The target was a polymerase nucleotidyl transferase domain-containing protein. Its binding site combined a largely acidic helical face with an adjacent strand and nearby loops.

Target sequence: MGKKEQILLKIKNSIRQEDPNAEIILYGSRARGTSSKMFDWDILVLTDKSANINETEDNFRNYLYDIELETGQIISTLVYSKDYWNNILKFSSLYINVSNEGIRL

Starting design, a 91-residue minibinder: NNIENETDEESGERRRRGRLLRVAALAELKKFFAKQKAAGLPYTDPKSVAALLAKIKALAKKYKVDSPTYAKVVRKTLAVIKKKQAERLAQ

The two are predicted to dock like this:
């Protein structure tokens, strides 16, 4: 298993510890394959929860921070409810970019 | 921060400040590991660790990071130092 796949598996497992049904999507330069070692891992997290999103994010950030410390890589997350993402953000440039290039983990 | 009464804007600010500390502290930690390896010192060397933690404390003050976030950064930094030292010895 390659280093990219190993890091992504760790990210997926860490988020799903806190939110087992989360949709987890890699986007940005790492999804396009245009990144270098210096670019962030841009991760979109879509949750069924409409409440306590900040608390859920705080909780899984604890696990992601361990990954950052071990690997020297920066992991940037955006967290939205699935409803907000698909109904409110549907026409945003972010939604369009994720739809075109996002990789589901 | 009081998470129960935290607005979305306050939560965003807390996260933003916390990110600044995490990124800067990671950069210092990476330099720390390289320095210890080059000097032939253990990662757990007490004087070296104290100097690193002093740098992290100064960064937390600079970025006005809340006390719980600062404490978490320190705790996780010490944990990874211990883990990396054990891995180094197992090589």
């Amino acid at each position: 298993m390659g280093k990219k796949e190993q890091i992504l598996l760790k990210i997926k497992n860490s988020i799903r510890q806190e939110d087992p049904n989360a949709e987890i999507i890699l986007y940005g330069s790492r999804a396009r394959g245009t990144s270098s070692k210096m670019f962030d891992w841009d991760i979109l997290v879509l949750t069924d929860k409409s409440a306590n999103i900040n608390e859920t994010e705080d909780n899984f950030r604890n696990y992601l921070y361990d990954i950052e410390l071990e690997t020297g890589q920066i992991i940037s997350t955006l967290v939205y409810s699935k409803d907000y993402w698909n109904n409110i953000l549907k026409f945003s440039s972010l939604y369009i970019n994720v739809s075109n290039e996002g990789i589901r983990l | 921060n009081n998470i129960e009464n935290e607005t979305d804007e306050e939560s965003g600010e807390r996260r933003r400040r916390g990110r600044l500390l995490r990124v800067a502290a990671l950069a210092e930690l990476k330099k720390f590991f390289a320095k210890q390896k080059a000097a032939g010192l253990p990662y757990t060397d007490p004087k070296s660790v104290a100097a690193l933690l002093a740098k992290i404390k100064a960064l937390a003050k600079k970025y006005k990071v809340d006390s719980p976030t600062y404490a978490k950064v320190v705790r996780k930094t010490l944990a990874v130092i211990k883990k990396k030292q054990a891995e180094r010895l197992a090589q």

Along the target helix, N54, E57 and D58 formed one end of the site, R61 and N62 the middle, and Y65 and L69 a hydrophobic patch bordered by D66, E68 and E70. The strand contributed I74 through V79, and a loop supplied D40. The binder met this surface with helices 1 and 3. All structures and effects on binding were computed, with none measured experimentally.

Trial 1 made the substitution R14→Y in helix 1, where the arginine formed a salt bridge with target D58. With this change, predicted binding came out weaker than for the starting design, which was retained. The variant could not be placed reliably on the target, so loss of the charge pair was only a possible explanation.

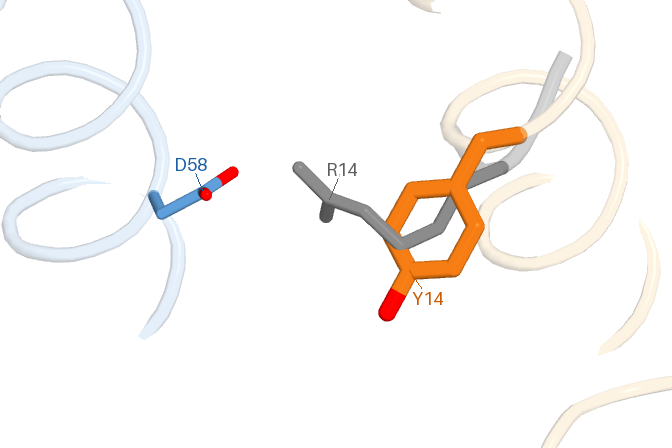
R14→Y near target D58, laid onto the earlier pose, with the old side chain gray, the new one orange and the target residue blue. Dashes in these pictures mark polar contacts in a single prediction; the text counts only contacts that most of the models share.

Trial 2 introduced S11→R in helix 1, where the serine only grazed target N54. The variant was predicted to outbind the starting design and became the best design so far. R11 hydrogen-bonded to and packed against target N54 and formed salt bridges with E57 and D58, while binder R14 lost its bridge to D58. The long, positive side chain probably helped by reaching acidic groups that serine could not.

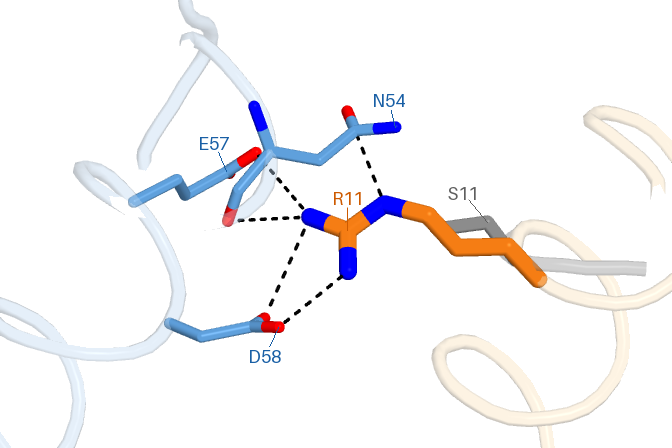
S11→R with target N54, E57 and D58.

Trial 3 tested V65→A/K72→G. Binder V65 lay in a loop without persistent target contact, and K72 in helix 3 hydrogen-bonded to target N62. Compared with the best design so far, the variant showed a large loss of predicted affinity and was dropped. No dependable complex emerged. Glycine may have destabilized helix 3, or alanine may have loosened the binder's own packing, but the effects could not be separated.

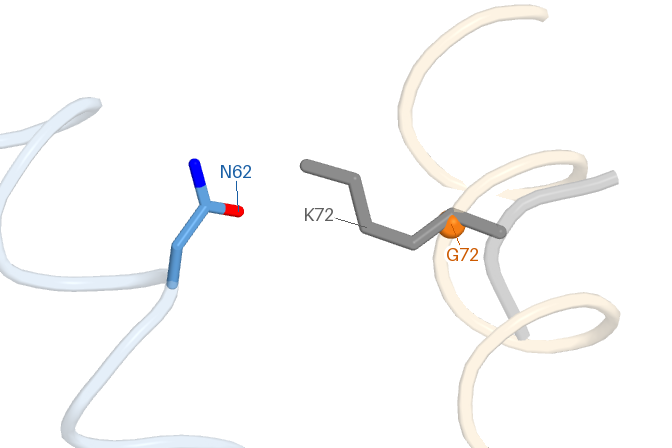
K72→G with target N62.

Trial 4 made R19→M in helix 1, replacing a side chain that formed a salt bridge with target D40 and a hydrogen bond with S76. In the modelled complex, the variant bound far less favorably than the best design so far and was not kept. Its position on the target was uncertain. Methionine is long but uncharged, which suggested that the arginine's charged, hydrogen-bonding tip mattered here.

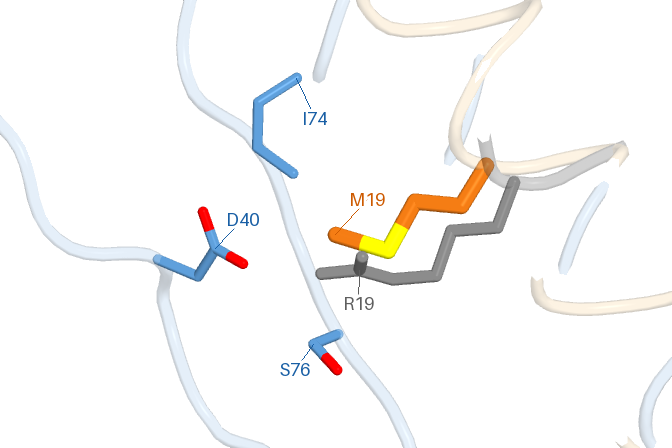
R19→M with target D40, I74 and S76.

Trial 5 applied R14→Y to the design carrying R11, in which R14 made only marginal contact with target D58. Adding the substitution was predicted to tighten binding, and it was carried forward. Y14 also scarcely reached D58. Elsewhere, binder R15 gained packing against target L78 and binder R22 against target R61, while binder K72 and K83 lost polar contacts. These shifts did not clearly explain the gain. The contrast with trial 1 suggested that R14 became replaceable once R11 had taken over the pairing with D58.

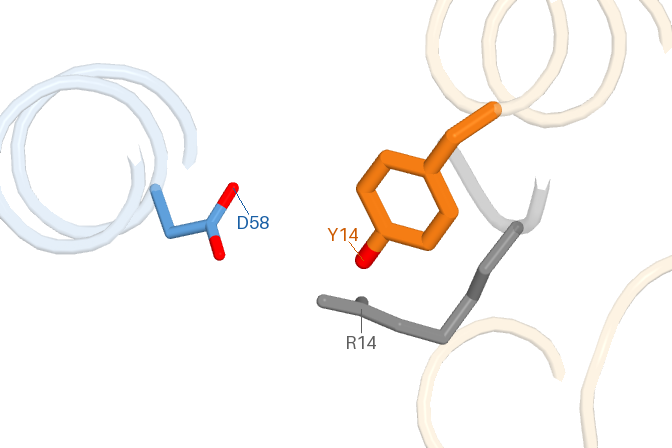
R14→Y with target D58.

Trial 6 introduced V80→F in helix 3, where the valine rested against target L69. Computed binding came out stronger than for the best design so far, and F80 was kept. The ring packed against target L69 and E70, and the binder shifted, with R15 gaining a hydrogen bond to the target T77 backbone and binder R22 and L26 settling against target E68. The larger side chain probably covered the hydrophobic patch more fully, although the shift may also have contributed.

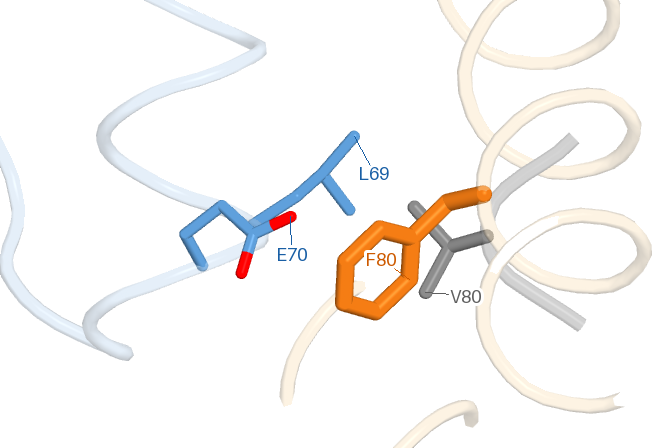
V80→F with target L69 and E70.

Trial 7 made R19→A at the helix 1 position that paired with target D40. The variant was expected to fall far short of the best design so far and was discarded. A19 had no lasting contact with the target, and binder R22 and L26 lost their packing against target E68. Together with the methionine result, this pointed to the salt bridge as an anchor that neither a long nor a short nonpolar residue could replace.

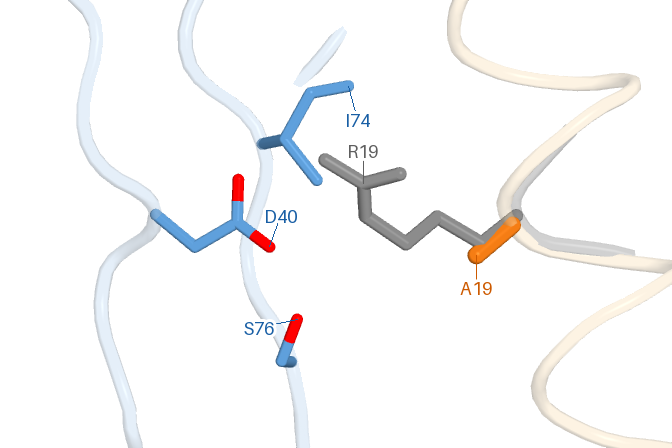
R19→A with target D40, I74 and S76.

Trial 8 tested R11→Y. The arginine had bridged to target E57 and D58 and hydrogen-bonded to the N54 backbone. Relative to the best design so far, predicted affinity was essentially unchanged, and R11 stayed. Y11 packed against target I53, E57 and L78 and hydrogen-bonded to E57 and the V79 backbone, while binder R15 lost its bridge to E57. New contacts extending to the strand apparently offset the lost charge pairs.

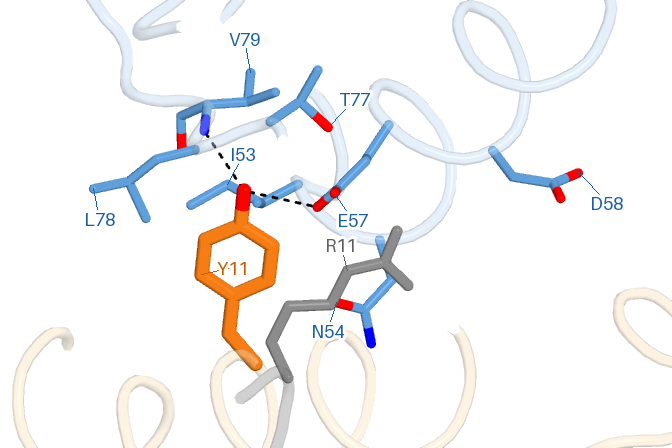
R11→Y with target I53, N54, E57, D58, T77, L78 and V79.

Trial 9 introduced P68→K/K72→M in helix 3. The proline had no regular target partner, while the lysine packed against target N62 and hydrogen-bonded to it and to the D58 backbone. The modelled variant bound more favorably than the best design so far, and both substitutions were carried forward. Binder K68 formed a salt bridge with target D58, and M72 packed against target R61 and Y65. Binder Y14 and R75 gained hydrogen bonds to target D58 and N62, respectively. The new charge pair, the nonpolar packing or removal of a helix proline could each have helped, and neither substitution was tested alone.

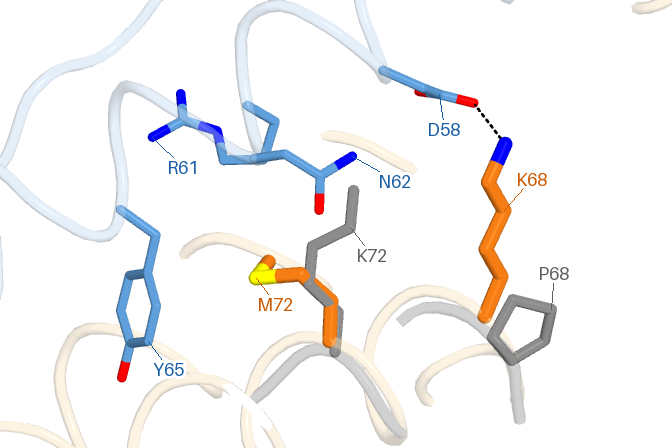
P68→K/K72→M with target D58, R61, N62 and Y65.

Trial 10 made R22→Y/V73→I. In helix 1, R22 formed a salt bridge with target E68, hydrogen-bonded to the I75 backbone and packed against Y65 and the like-charged R61. In helix 3, V73 lay against target Y65. The pair was predicted to make binding much weaker and was rejected. Y22 preserved the packing against R61 and Y65 but lost the polar contacts, and I73 only brushed Y65. Loss of the arginine's link between the target helix and strand was a plausible cause, though isoleucine may have shared responsibility.

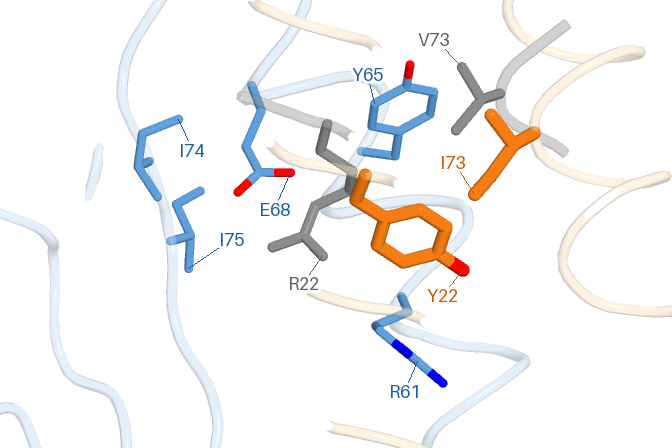
R22→Y/V73→I with target R61, Y65, E68, I74 and I75.

Trial 11 tested the reversion Y14→R. By this stage, the tyrosine packed against target D58 and hydrogen-bonded to it. Predicted binding came out about equal to that of the best design so far, and Y14 remained. R14 formed a salt bridge with D58, suggesting that either way of engaging this aspartate served in this background.

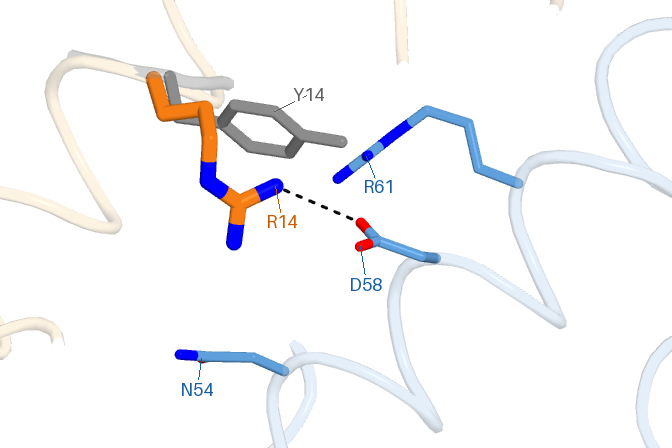
Y14→R with target N54, D58 and R61.

Trial 12 introduced K76→L in helix 3. The lysine lay across target N62, Y65 and D66, with a salt bridge to D66 and a hydrogen bond to the N62 backbone. The variant was expected to track the best design so far closely and was not adopted. L76 packed against the same residues, and binder T77 gained a hydrogen bond to target Y65. Preserved packing, perhaps helped by that bond, appeared to make the charge dispensable.

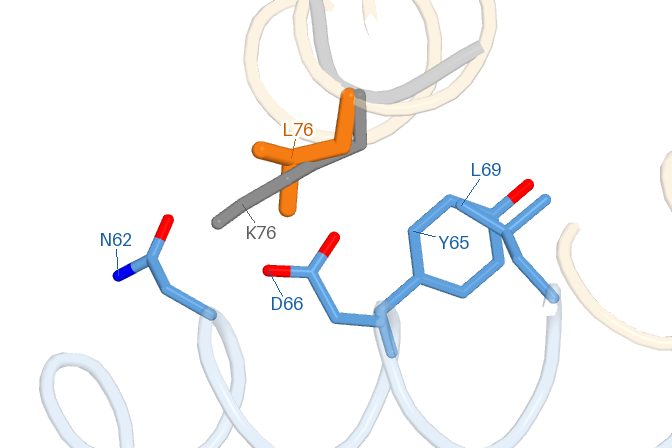
K76→L with target N62, Y65, D66 and L69.

Trial 13 made R22→Y/K76→A, replacing residues that bridged to target E68 and D66, respectively, and packed against target Y65. Against the best design so far, the variant showed a large drop in computed affinity and was set aside. It had no reliable binding geometry. The recurrence of R22→Y cast suspicion on that substitution, but alanine may also have removed packing that lysine and leucine supplied at position 76.

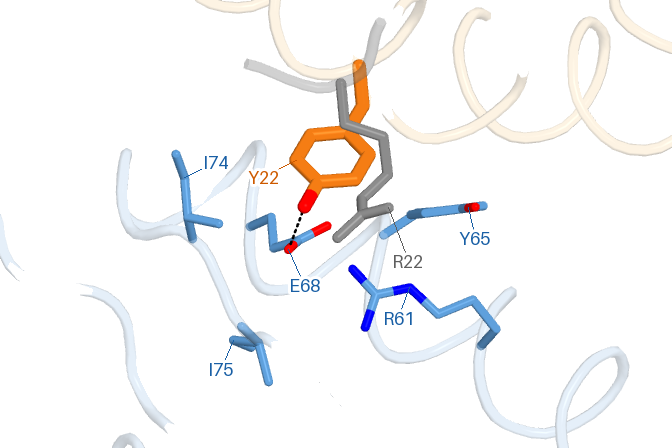
R22→Y with target R61, Y65, E68, I74 and I75.

Trial 14 tested I3→T in the binder's N-terminal loop, where the isoleucine had no sustained target contact. The modelled variant bound about as favorably as the best design so far, and I3 was retained. T3 skimmed target S50, N52, I53 and N54, probably too lightly to matter.

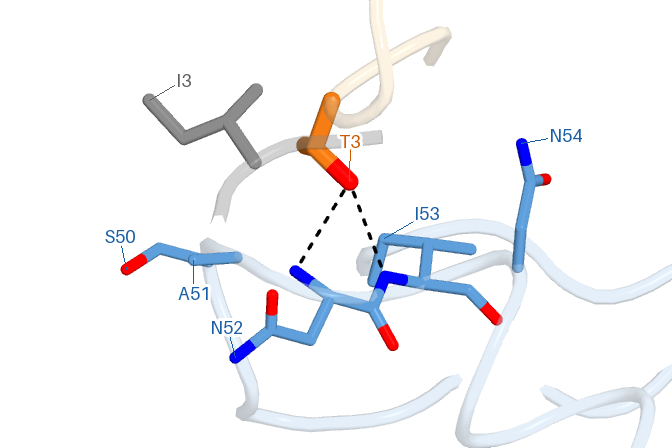
I3→T with target S50 through N54, the old binder laid onto the new pose.

Trial 15 introduced N2→D in the same loop, where the asparagine lightly touched target N52. The substitution was predicted to make little difference to binding and was not kept. D2 held no stable contact, consistent with a position peripheral to the interface.

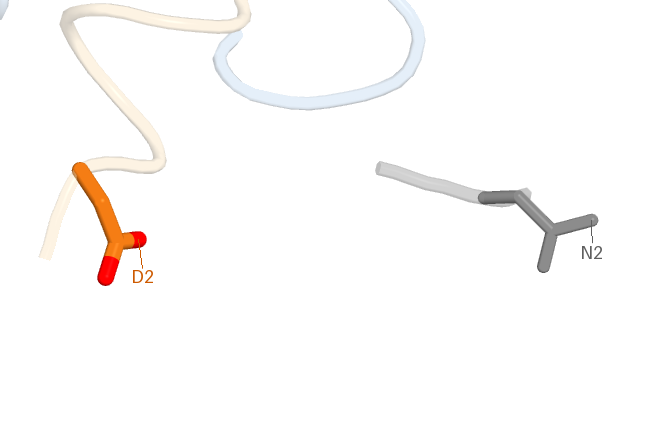
N2→D, with the old binder laid onto the new pose and no target residue close enough to draw.

Trial 16 made E6→T/R22→D. Binder E6, in a loop, grazed target N54, while R22 engaged target R61, Y65, E68 and the I75 backbone. Predicted binding came out far weaker than for the best design so far, and the pair was dropped. The complex could not be modelled with confidence. A short, negative side chain at position 22 would probably forfeit the arginine's contacts and repel E68, although an effect of E6→T was not excluded.

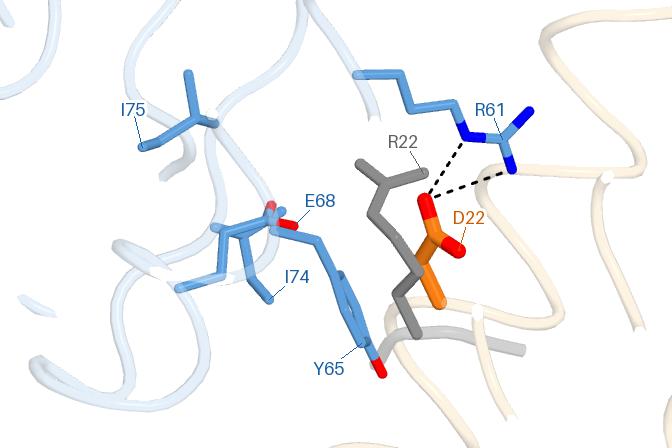
R22→D with target R61, Y65, E68, I74 and I75.

Trial 17 tested V23→A in helix 1, where the valine packed against target I74. The variant was expected to roughly match the best design so far, and V23 stayed. A23 still contacted I74, and binder R19 also packed against it, possibly compensating for the smaller side chain.

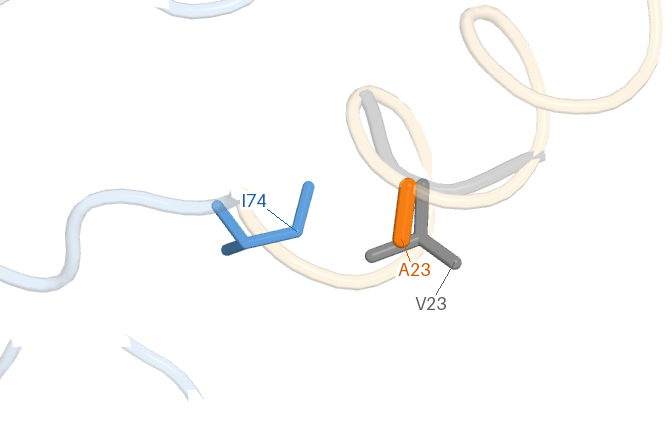
V23→A with target I74.

Trial 18 introduced N1→Q/V23→A. The terminal asparagine had no consistent target contact, and the valine lay against target I74. Compared with the best design so far, the variant showed no appreciable change in predicted affinity and was not adopted. Q1 just reached target I53, and binder A23 and R19 again packed against I74. With V23→A neutral alone, N1→Q appeared to add little.

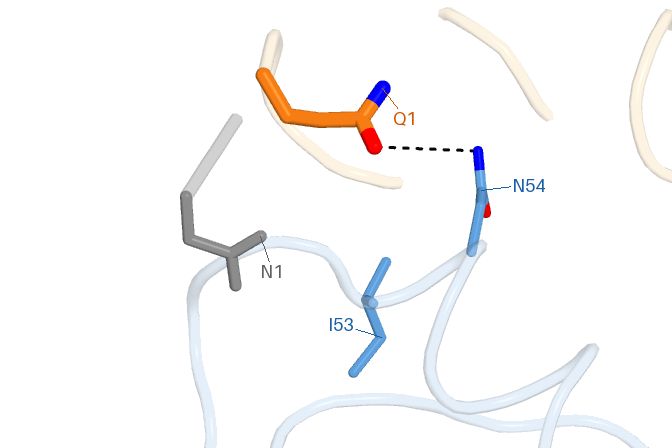
N1→Q with target I53 and N54, the old binder laid onto the new pose.

The best design overall came from trial 9 and carried S11→R/R14→Y/P68→K/K72→M/V80→F. It was predicted to bind far more strongly than the starting design, and its interface was modelled with confidence.

Final sequence: NNIENETDEERGEYRRRGRLLRVAALAELKKFFAKQKAAGLPYTDPKSVAALLAKIKALAKKYKVDSKTYAMVVRKTLAFIKKKQAERLAQ

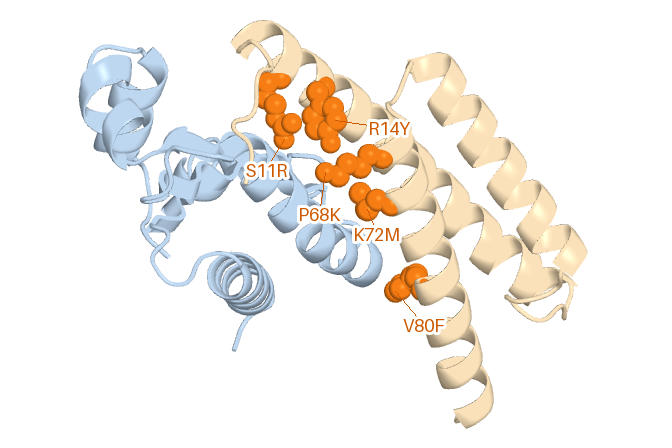
The final complex, with the target pale blue, the binder pale orange and side chains that differ from the start as orange spheres.

Overall, the predictions favored long, positive side chains on binder helix 1: R19 for target D40, R22 for target E68 and the I75 backbone, and R11, alongside the untested R15, for the acidic end of the target helix. Tyrosine served about as well as arginine at position 11, while the preference at 14 depended on the rest of the design. On helix 3, they favored a large aromatic residue at 80 over target L69, and K68 together with M72, pairing with target D58 and packing against R61 and Y65. Binder L26 and V73 also packed against the hydrophobic patch. Position 76 accepted lysine or leucine, position 23 valine or alanine, and the N-terminal substitutions at 1 to 3 mattered little. The clearest change to avoid was a nonpolar residue at 19. Tyrosine or aspartate at 22 and glycine at 72 also appeared only in variants with much weaker predicted binding, although always alongside a second substitution.